# Fitting a nanobody to the rings and charges of HspQ

An exposed aromatic ring needs a greasy cover, while a charged group needs water or a polar partner. This site on the alphaproteobacterial heat shock protein HspQ posed both problems at once, with phenylalanines lying among lysines and glutamates.

Target sequence: MESAKFGIGERVVHRLFKFSGIIIDVDPEFNNDEQWWLSIPAEIRPKKQQPFYHLLAMNGDESYKAYVSEQNLLIDHNHMPFEHPDLEDYFEITNDGDLVLIDQSYN

Starting nanobody: EVQLVESGGGLVQPGGSLRLSCAASGGTVRTSIIGWFRQAPGKEREFVAAINSLAAVTAYADSVKGRFTISADNSKNTAYLQMNSLKPEDTAVYYCAKFSFAPKPDWGQGTLVTVSS

Co-folded model of the target and the binder:
């Protein structure tokens, strides 16, 4: 298993369902309840041995949090603003428009 | 937050058709990713179909491709599962839910579909 393909602050889109998100945390492998994993339909149940990403997710103006396996994510090359209502709970937005995770800004 | 309620289940003969409804409130079907799932007695809940109406995306389990069609009617704020060519193995309680990959989906009571002579 190689390192995670995506990093915190990167914009991604779900391969199948096409909702978008900003990564706020990364687990190196599946780190949630076994019962949650078993609740995912077997036909699309992801492998546990891959990075899983915590997302600030959006579909249109619908906002939520999601937990998504690496195999189901692609880089989102959309340049339109990502206006999730919780974005500034996790990131400072620099003058250049970059997202810096709040805990890292203490350095 | 959107709330979803299933209806339309019943008894149908093999080869028959049935349309299930998933009515939304507290949000809109257009911006919600809606999934249909089913659970037969003694089996795990399994994915059937999902729709993201905004992105014009549908997905289906292999076992139902070509027989089932998921759709949405935004004017009625309702998603539908059209089930054609029904087989006894389609017998299950059918659930609709927001397909958000949240930690714990909030499953409703579902709607029973029985395919039997």
């Amino acid at each position: 298993m190689e390192s995670a393909k995506f990093g915190i602050g990167e914009r991604v889109v779900h391969r199948l369902f096409k909702f978008s998100g900003i990564i706020i945390d990364v687990d190196p492998e599946f780190n949630n309840d076994e019962q949650w994993w078993l609740s995912i339909p077997a036909e699309i149940r992801p492998k546990k041995q891959q990075p899983f990403y915590h997302l600030l997710a959006m579909n249109g103006d619908e906002s939520y949090k999601a937990y998504v396996s690496e195999q189901n994510l692609l880089i989102d090359h959309n340049h339109m603003p990502f206006e999730h209502p919780d974005l500034e709970d996790y990131f400072e937005i620099t003058n250049d428009g970059d997202l810096v995770l709040i805990d890292q800004s203490y350095n | 937050e959107v709330q979803l309620v299933e209806s339309g289940g019943g008894l149908v003969q093999p080869g028959g058709s049935l349309r299930l409804s998933c009515a939304a409130s507290g949000g809109t079907v257009r911006t919600s990713i809606i999934g249909w799932f089913r659970q037969a007695p003694g089996k795990e809940r399994e994915f059937v179909a999902a729709i993201n109406s905004l992105a014009a995306v549908t997905a289906y389990a292999d076992s139902v491709k070509g027989r089932f069609t998921i759709s949405a009617d935004n004017s009625k704020n309702t998603a539908y599962l059209q089930m054609n060519s029904l087989k006894p193995e389609d017998t299950a309680v059918y659930y609709c839910a927001k397909f958000s990959f949240a930690p714990k989906p909030d499953w409703g009571q579902g709607t029973l579909v029985t395919v039997s002579s």

Structures and binding changes here were computed by a model, never measured. Numbering runs sequentially along each chain rather than by an antibody scheme. Every replacement was made in the binder and compared with the baseline, the best design up to that point.

## 1. I33D/S100G

The thing to know about I33D/S100G is that it greatly weakened predicted binding. The binder's Ile33, in CDR1, had packed against the target's Phe17 and Phe19, and Ser100, in CDR3, against its Tyr64. The variant had no reliable docked position. A carboxylate probably made a poor cover for two rings, though glycine may also have loosened CDR3.

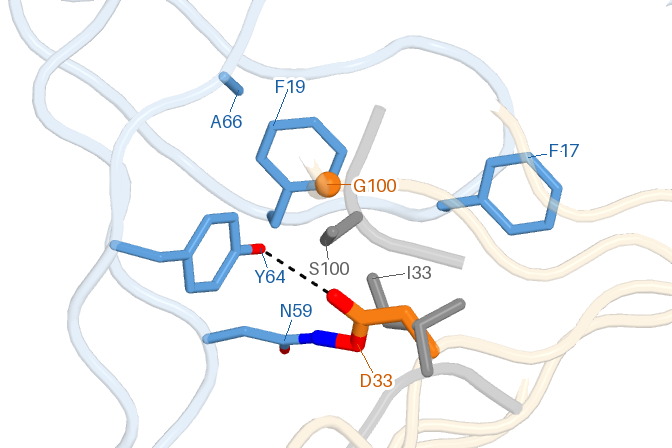
I33D/S100G near the target's Phe17, Phe19 and Tyr64, with old side chains gray, new ones orange and target residues blue. These views use one predicted model apiece and draw its polar contacts as dashes; the discussion ignores those that don't recur across predictions.

## 2. F99Y/K104L

For this binder, F99Y/K104L was predicted to be binding-neutral. In CDR3, Tyr99 kept phenylalanine's contact with the target's Phe17 and added its Ile44. Leu104 lay against the target's Trp36, where lysine had found no steady partner. The extra contacts brought no clear gain, so the baseline stayed.

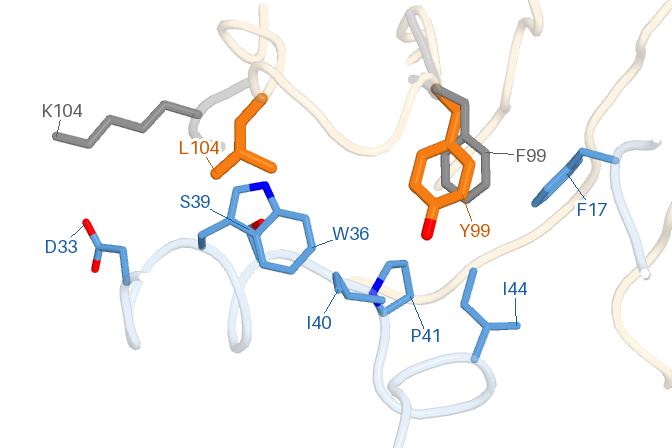
F99Y/K104L with the target's Phe17, Trp36 and Ile44.

## 3. A102G/K104S

When A102G/K104S was introduced, modelled binding improved, and this variant became the baseline. Gly102 kept alanine's backbone hydrogen bond to the target's Trp36, a bond that needs no side chain. Ser104 grazed the target's Trp36 and Ser39. Such small contact changes did not explain the gain.

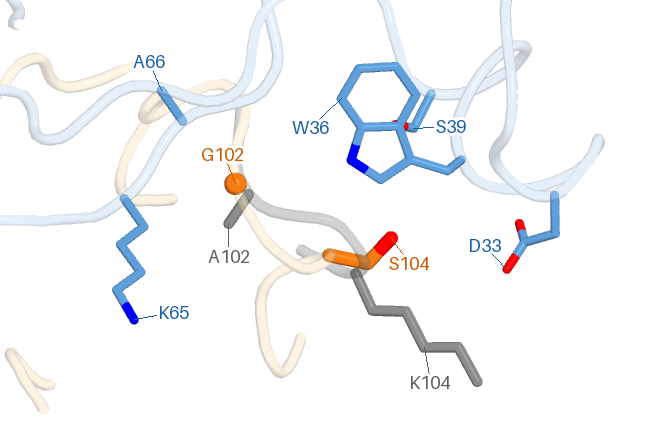
A102G/K104S beside the target's Trp36 and Ser39.

## 4. S32Q/S100K

S32Q/S100K left the predicted interaction about where it was. In CDR1, Gln32 packed against and hydrogen-bonded to the target's Glu62, which serine had only brushed. But the binder's Lys98 lost its salt bridge to that glutamate, and Lys100 touched the target's Tyr64 more lightly than serine had. Gains and losses may have cancelled.

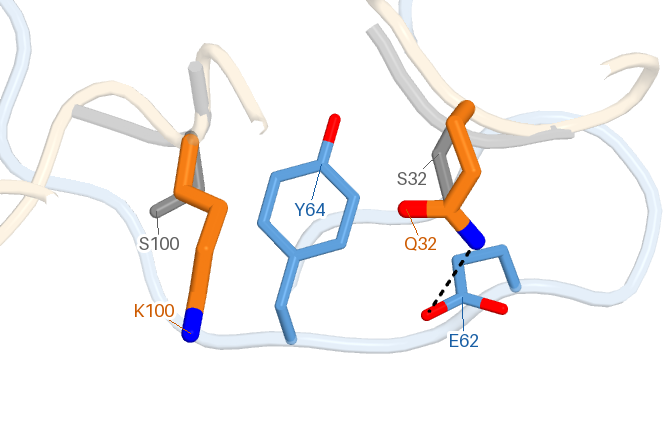
S32Q/S100K with the target's Glu62 and Tyr64.

## 5. V57E/P103G

V57E/P103G severely hindered computed binding, leaving no trustworthy pose. Val57, in CDR2, had rested against the target's Lys18, and Pro103, in CDR3, had skimmed its Trp36. Glutamate beside lysine looks attractive, but much of a lysine is hydrocarbon, which valine may have suited better. Losing proline's stiffness could also have mattered.

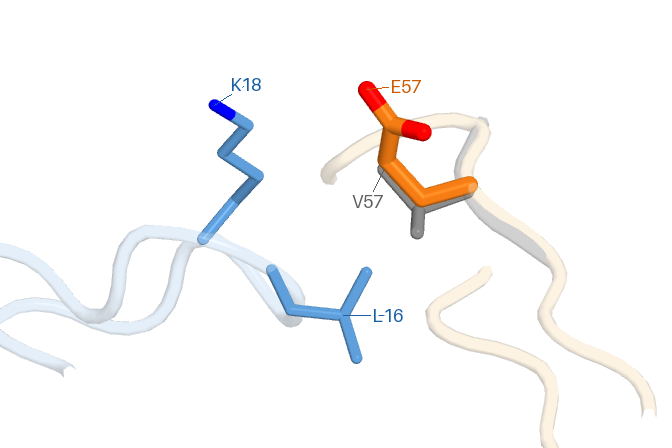
V57E near the target's Leu16 and Lys18, with the variant laid onto the earlier design's pose.

## 6. N52Q/F99I

With N52Q/F99I, predicted binding weakened. Asn52, in CDR2, had hydrogen-bonded to both the target's Phe17 backbone and its Asn59. Glutamine, one carbon longer, kept only the second bond, suggesting that reach mattered. Ile99 lost phenylalanine's packing on the target's Phe17 and Pro41, and the binder's Leu54 and Ala59 lost contacts too.

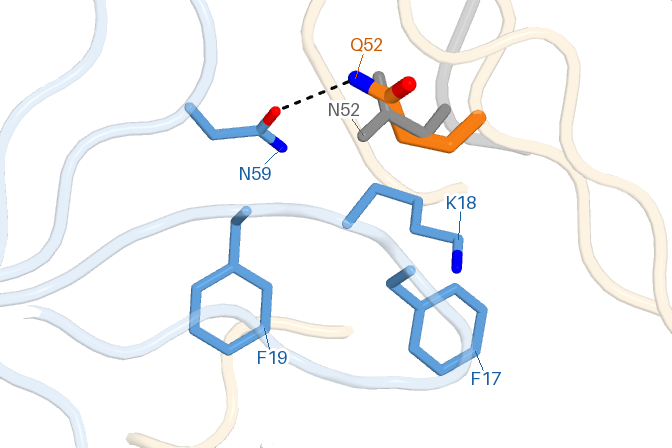
N52Q with the target's Phe17 and Asn59.

## 7. T31V/V57T

The thing to know about T31V/V57T is that it weakened the modelled interaction. Val31, in CDR1, kept threonine's backbone hydrogen bond to the target's Asn59 and added packing on its Glu62. Thr57 only grazed the target's Lys18, where valine had packed. Both replacements roughly preserved shape, so misplaced polarity at either position was a plausible cause.

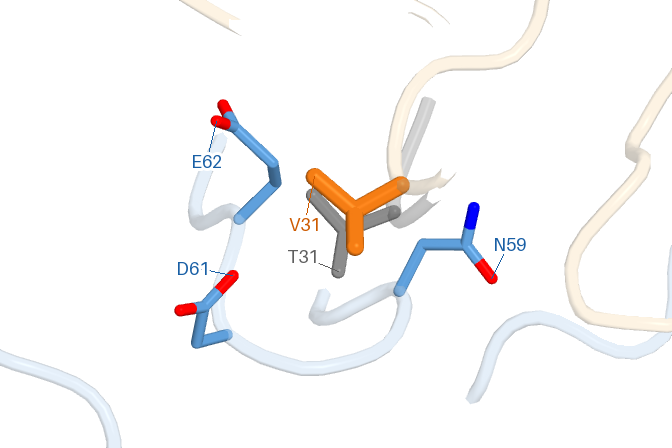
T31V beside the target's Asn59 and Glu62.

## 8. N52S/L54R

For this binder, N52S/L54R was predicted to hinder binding badly. Asn52 and Leu54, both in CDR2, had held the target's Asn59 by a hydrogen bond and by packing, respectively. No dependable complex emerged. Serine was probably too short for asparagine's two bonds, and arginine added bulk and charge next door.

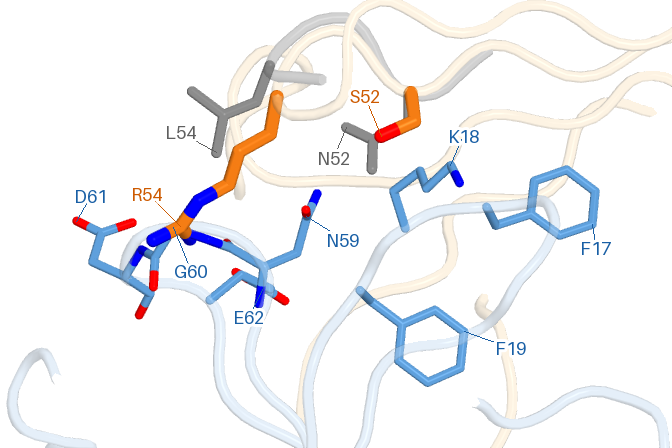
N52S/L54R near the target's Phe17 and Asn59, with the variant overlaid on the earlier design's pose.

## 9. N52Q/L54S

Once N52Q/L54S was introduced, expected binding fell sharply, and the binder's placement became uncertain. Glutamine had already missed the target's Phe17 backbone in variant 6. Shrinking Leu54 to serine may also have removed the packing on the target's Asn59.

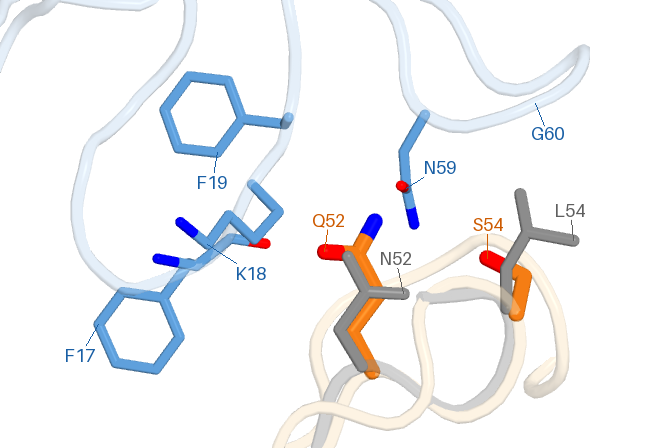
N52Q/L54S near the target's Phe17 and Asn59, superimposed on the earlier design's pose.

## 10. T31I/V57F

T31I/V57F greatly weakened the computed interaction, and no convincing pose was found. Both replacements added hydrophobic bulk, one where Thr31 had bonded to the target's Asn59 and one where Val57 had met its Lys18. Crowding was possible at either, so greasiness alone seemed insufficient.

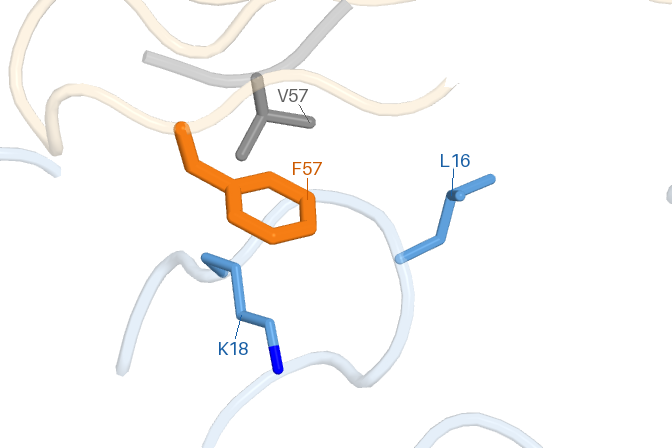
V57F with the target's Leu16 and Lys18.

## 11. S32R/N52I

S32R/N52I proved a major hindrance to predicted binding, with no reliable docking. Ser32 had sat lightly against the target's Asn59 and Glu62, so arginine might have found a charge partner. Isoleucine, however, could make neither of Asn52's side-chain hydrogen bonds, which was perhaps the larger cost.

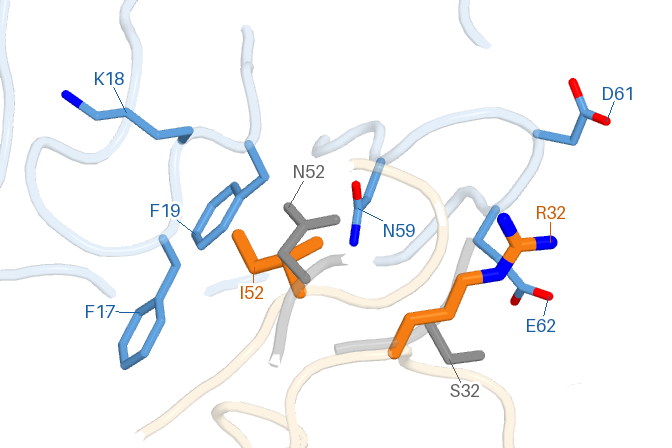
S32R/N52I near the target's Phe17, Asn59 and Glu62.

## 12. N52Q/G102M

With N52Q/G102M in place, modelled binding became far weaker and the pose unreliable. Besides disturbing Asn52's paired bonds again, this variant put a long side chain where the binder's backbone had bonded to the target's Trp36. Methionine may have crowded that close approach.

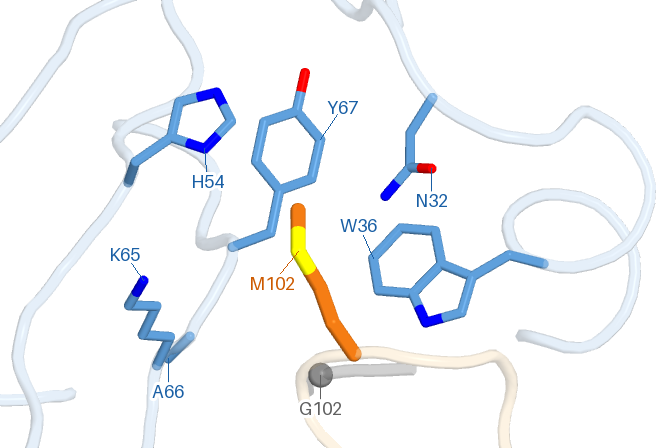
G102M among the target's Trp36, Lys65, Ala66 and Tyr67.

## 13. S32T/L54Q

The thing to know about S32T/L54Q is that it left the predicted interaction essentially alone. Thr32 brushed the target's Asn59, while Gln54 kept leucine's packing there and added its Gly60. Elsewhere, the binder's Glu44 and Phe101 gained contacts as its Ala59 and Ser100 lost them. With Asn52 intact, position 54 apparently tolerated a polar group.

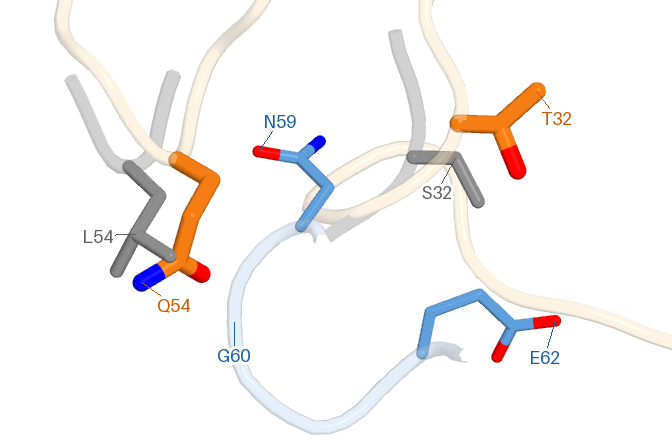
S32T/L54Q with the target's Asn59, Gly60 and Glu62.

## 14. L54V/F99M

For this binder, L54V/F99M helped computed binding and became the baseline. Val54 packed on the target's Gly60 as well as its Asn59. Met99 kept the target's Phe17 but gave up its Pro41, and being unbranched may have let it reach where isoleucine had not. The framework's Glu44 gained a salt bridge to the target's Arg45, while the binder's Ala59 and Ser100 lost packing. Similar shifts had accompanied neutral variant 13, so they did not fully explain the gain.

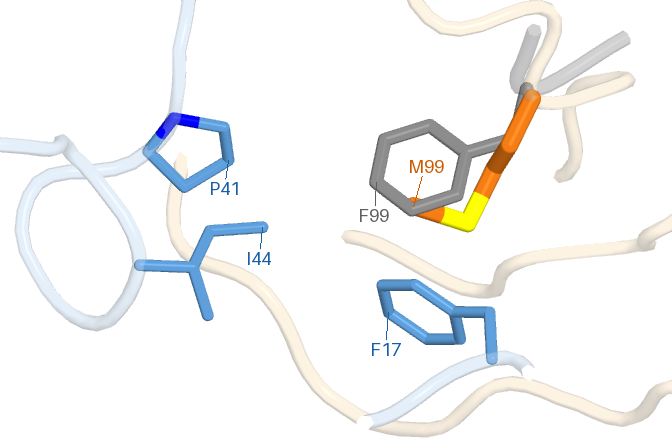
F99M beside the target's Phe17, Pro41 and Ile44.

## 15. I33P/F101L

When I33P/F101L was introduced, predicted binding dropped steeply, with no credible pose. Ile33 and CDR3's Phe101 had jointly covered the target's Phe17 and Phe19. Phe101 had also packed on the target's His14 and made a backbone-to-backbone hydrogen bond with its Tyr67. The smaller side chains probably left the rings underpacked, and proline may have distorted CDR1.

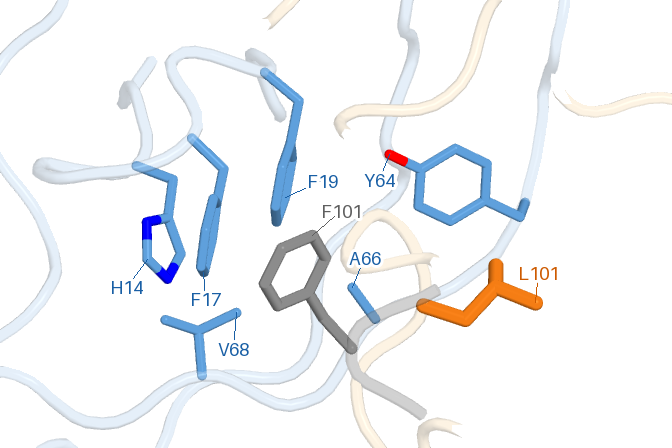
F101L with the target's His14, Phe17 and Phe19.

## 16. S32T/S104D

S32T/S104D hardly changed the expected interaction. Thr32 again skimmed the target's Asn59. Ser104 had hydrogen-bonded to the target's Ser39 in this baseline, whereas aspartate only grazed its Trp36. Meanwhile the framework's Phe47 gained packing and a backbone hydrogen bond with the target's Glu43, possibly offsetting the loss.

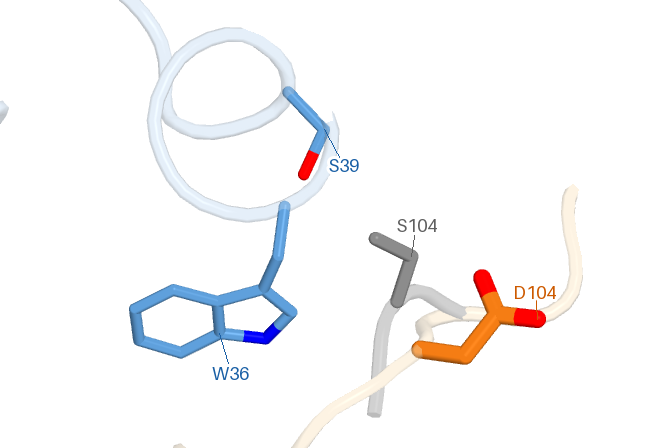
S32T/S104D's position 104 replacement, S104D, near the target's Trp36 and Ser39.

## 17. S100K/G102A

S100K/G102A helped predicted binding and was carried forward. Like serine before it, Lys100 only brushed the target's Tyr64, Lys65 and Ala66. Ala102 kept the backbone bond to the target's Trp36, and the binder's Pro103 now packed on that ring. Alanine may have steadied this version of the loop, but neither replacement was tested alone.

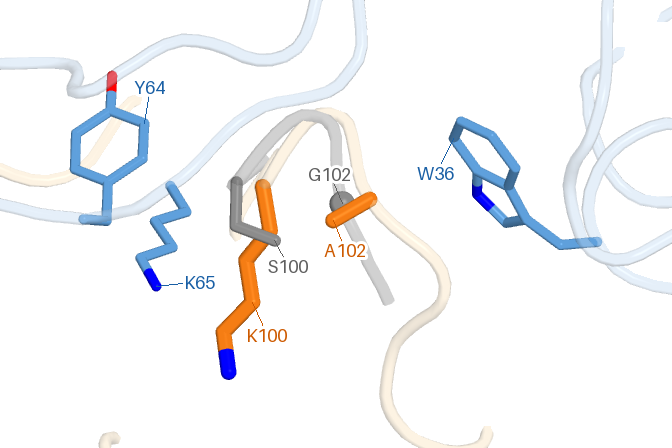
S100K/G102A with the target's Trp36, Tyr64 and Lys65.

## What HspQ wants from a binder

Variant 17 was the best overall, carrying L54V/F99M/S100K/K104S, with position 102 back at alanine. Its predicted binding was far better than the starting design's, though the modelled interface was only moderately certain.

Final nanobody: EVQLVESGGGLVQPGGSLRLSCAASGGTVRTSIIGWFRQAPGKEREFVAAINSVAAVTAYADSVKGRFTISADNSKNTAYLQMNSLKPEDTAVYYCAKMKFAPSPDWGQGTLVTVSS

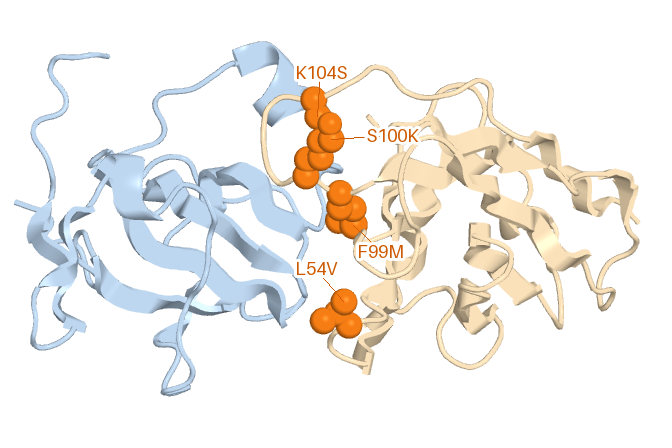
The final complex, with the target pale blue, the binder pale orange and side chains that differ from the start as orange spheres.

The predictions favored a hydrophobic cover over the target's Phe17 and Phe19, supplied by the binder's Ile33 and Phe101, with methionine or an aromatic at 99 also meeting Phe17. They favored Asn52 for bridging the target's Phe17 backbone and Asn59, and a compact, nonpolar Val57 against its Lys18. Position 102 did best small, with its backbone bonded to the target's Trp36. Around this core, the binder's Lys98 and Glu44 paired with the target's Glu62 and Arg45, while positions 32, 54, 100 and 104 accepted some variety.

Because replacements came in pairs, individual blame remained an inference. Still, the predictions argued against replacing Asn52, shrinking or charging the hydrophobic cover, putting polarity or bulk at 57, and adding a long side chain at 102.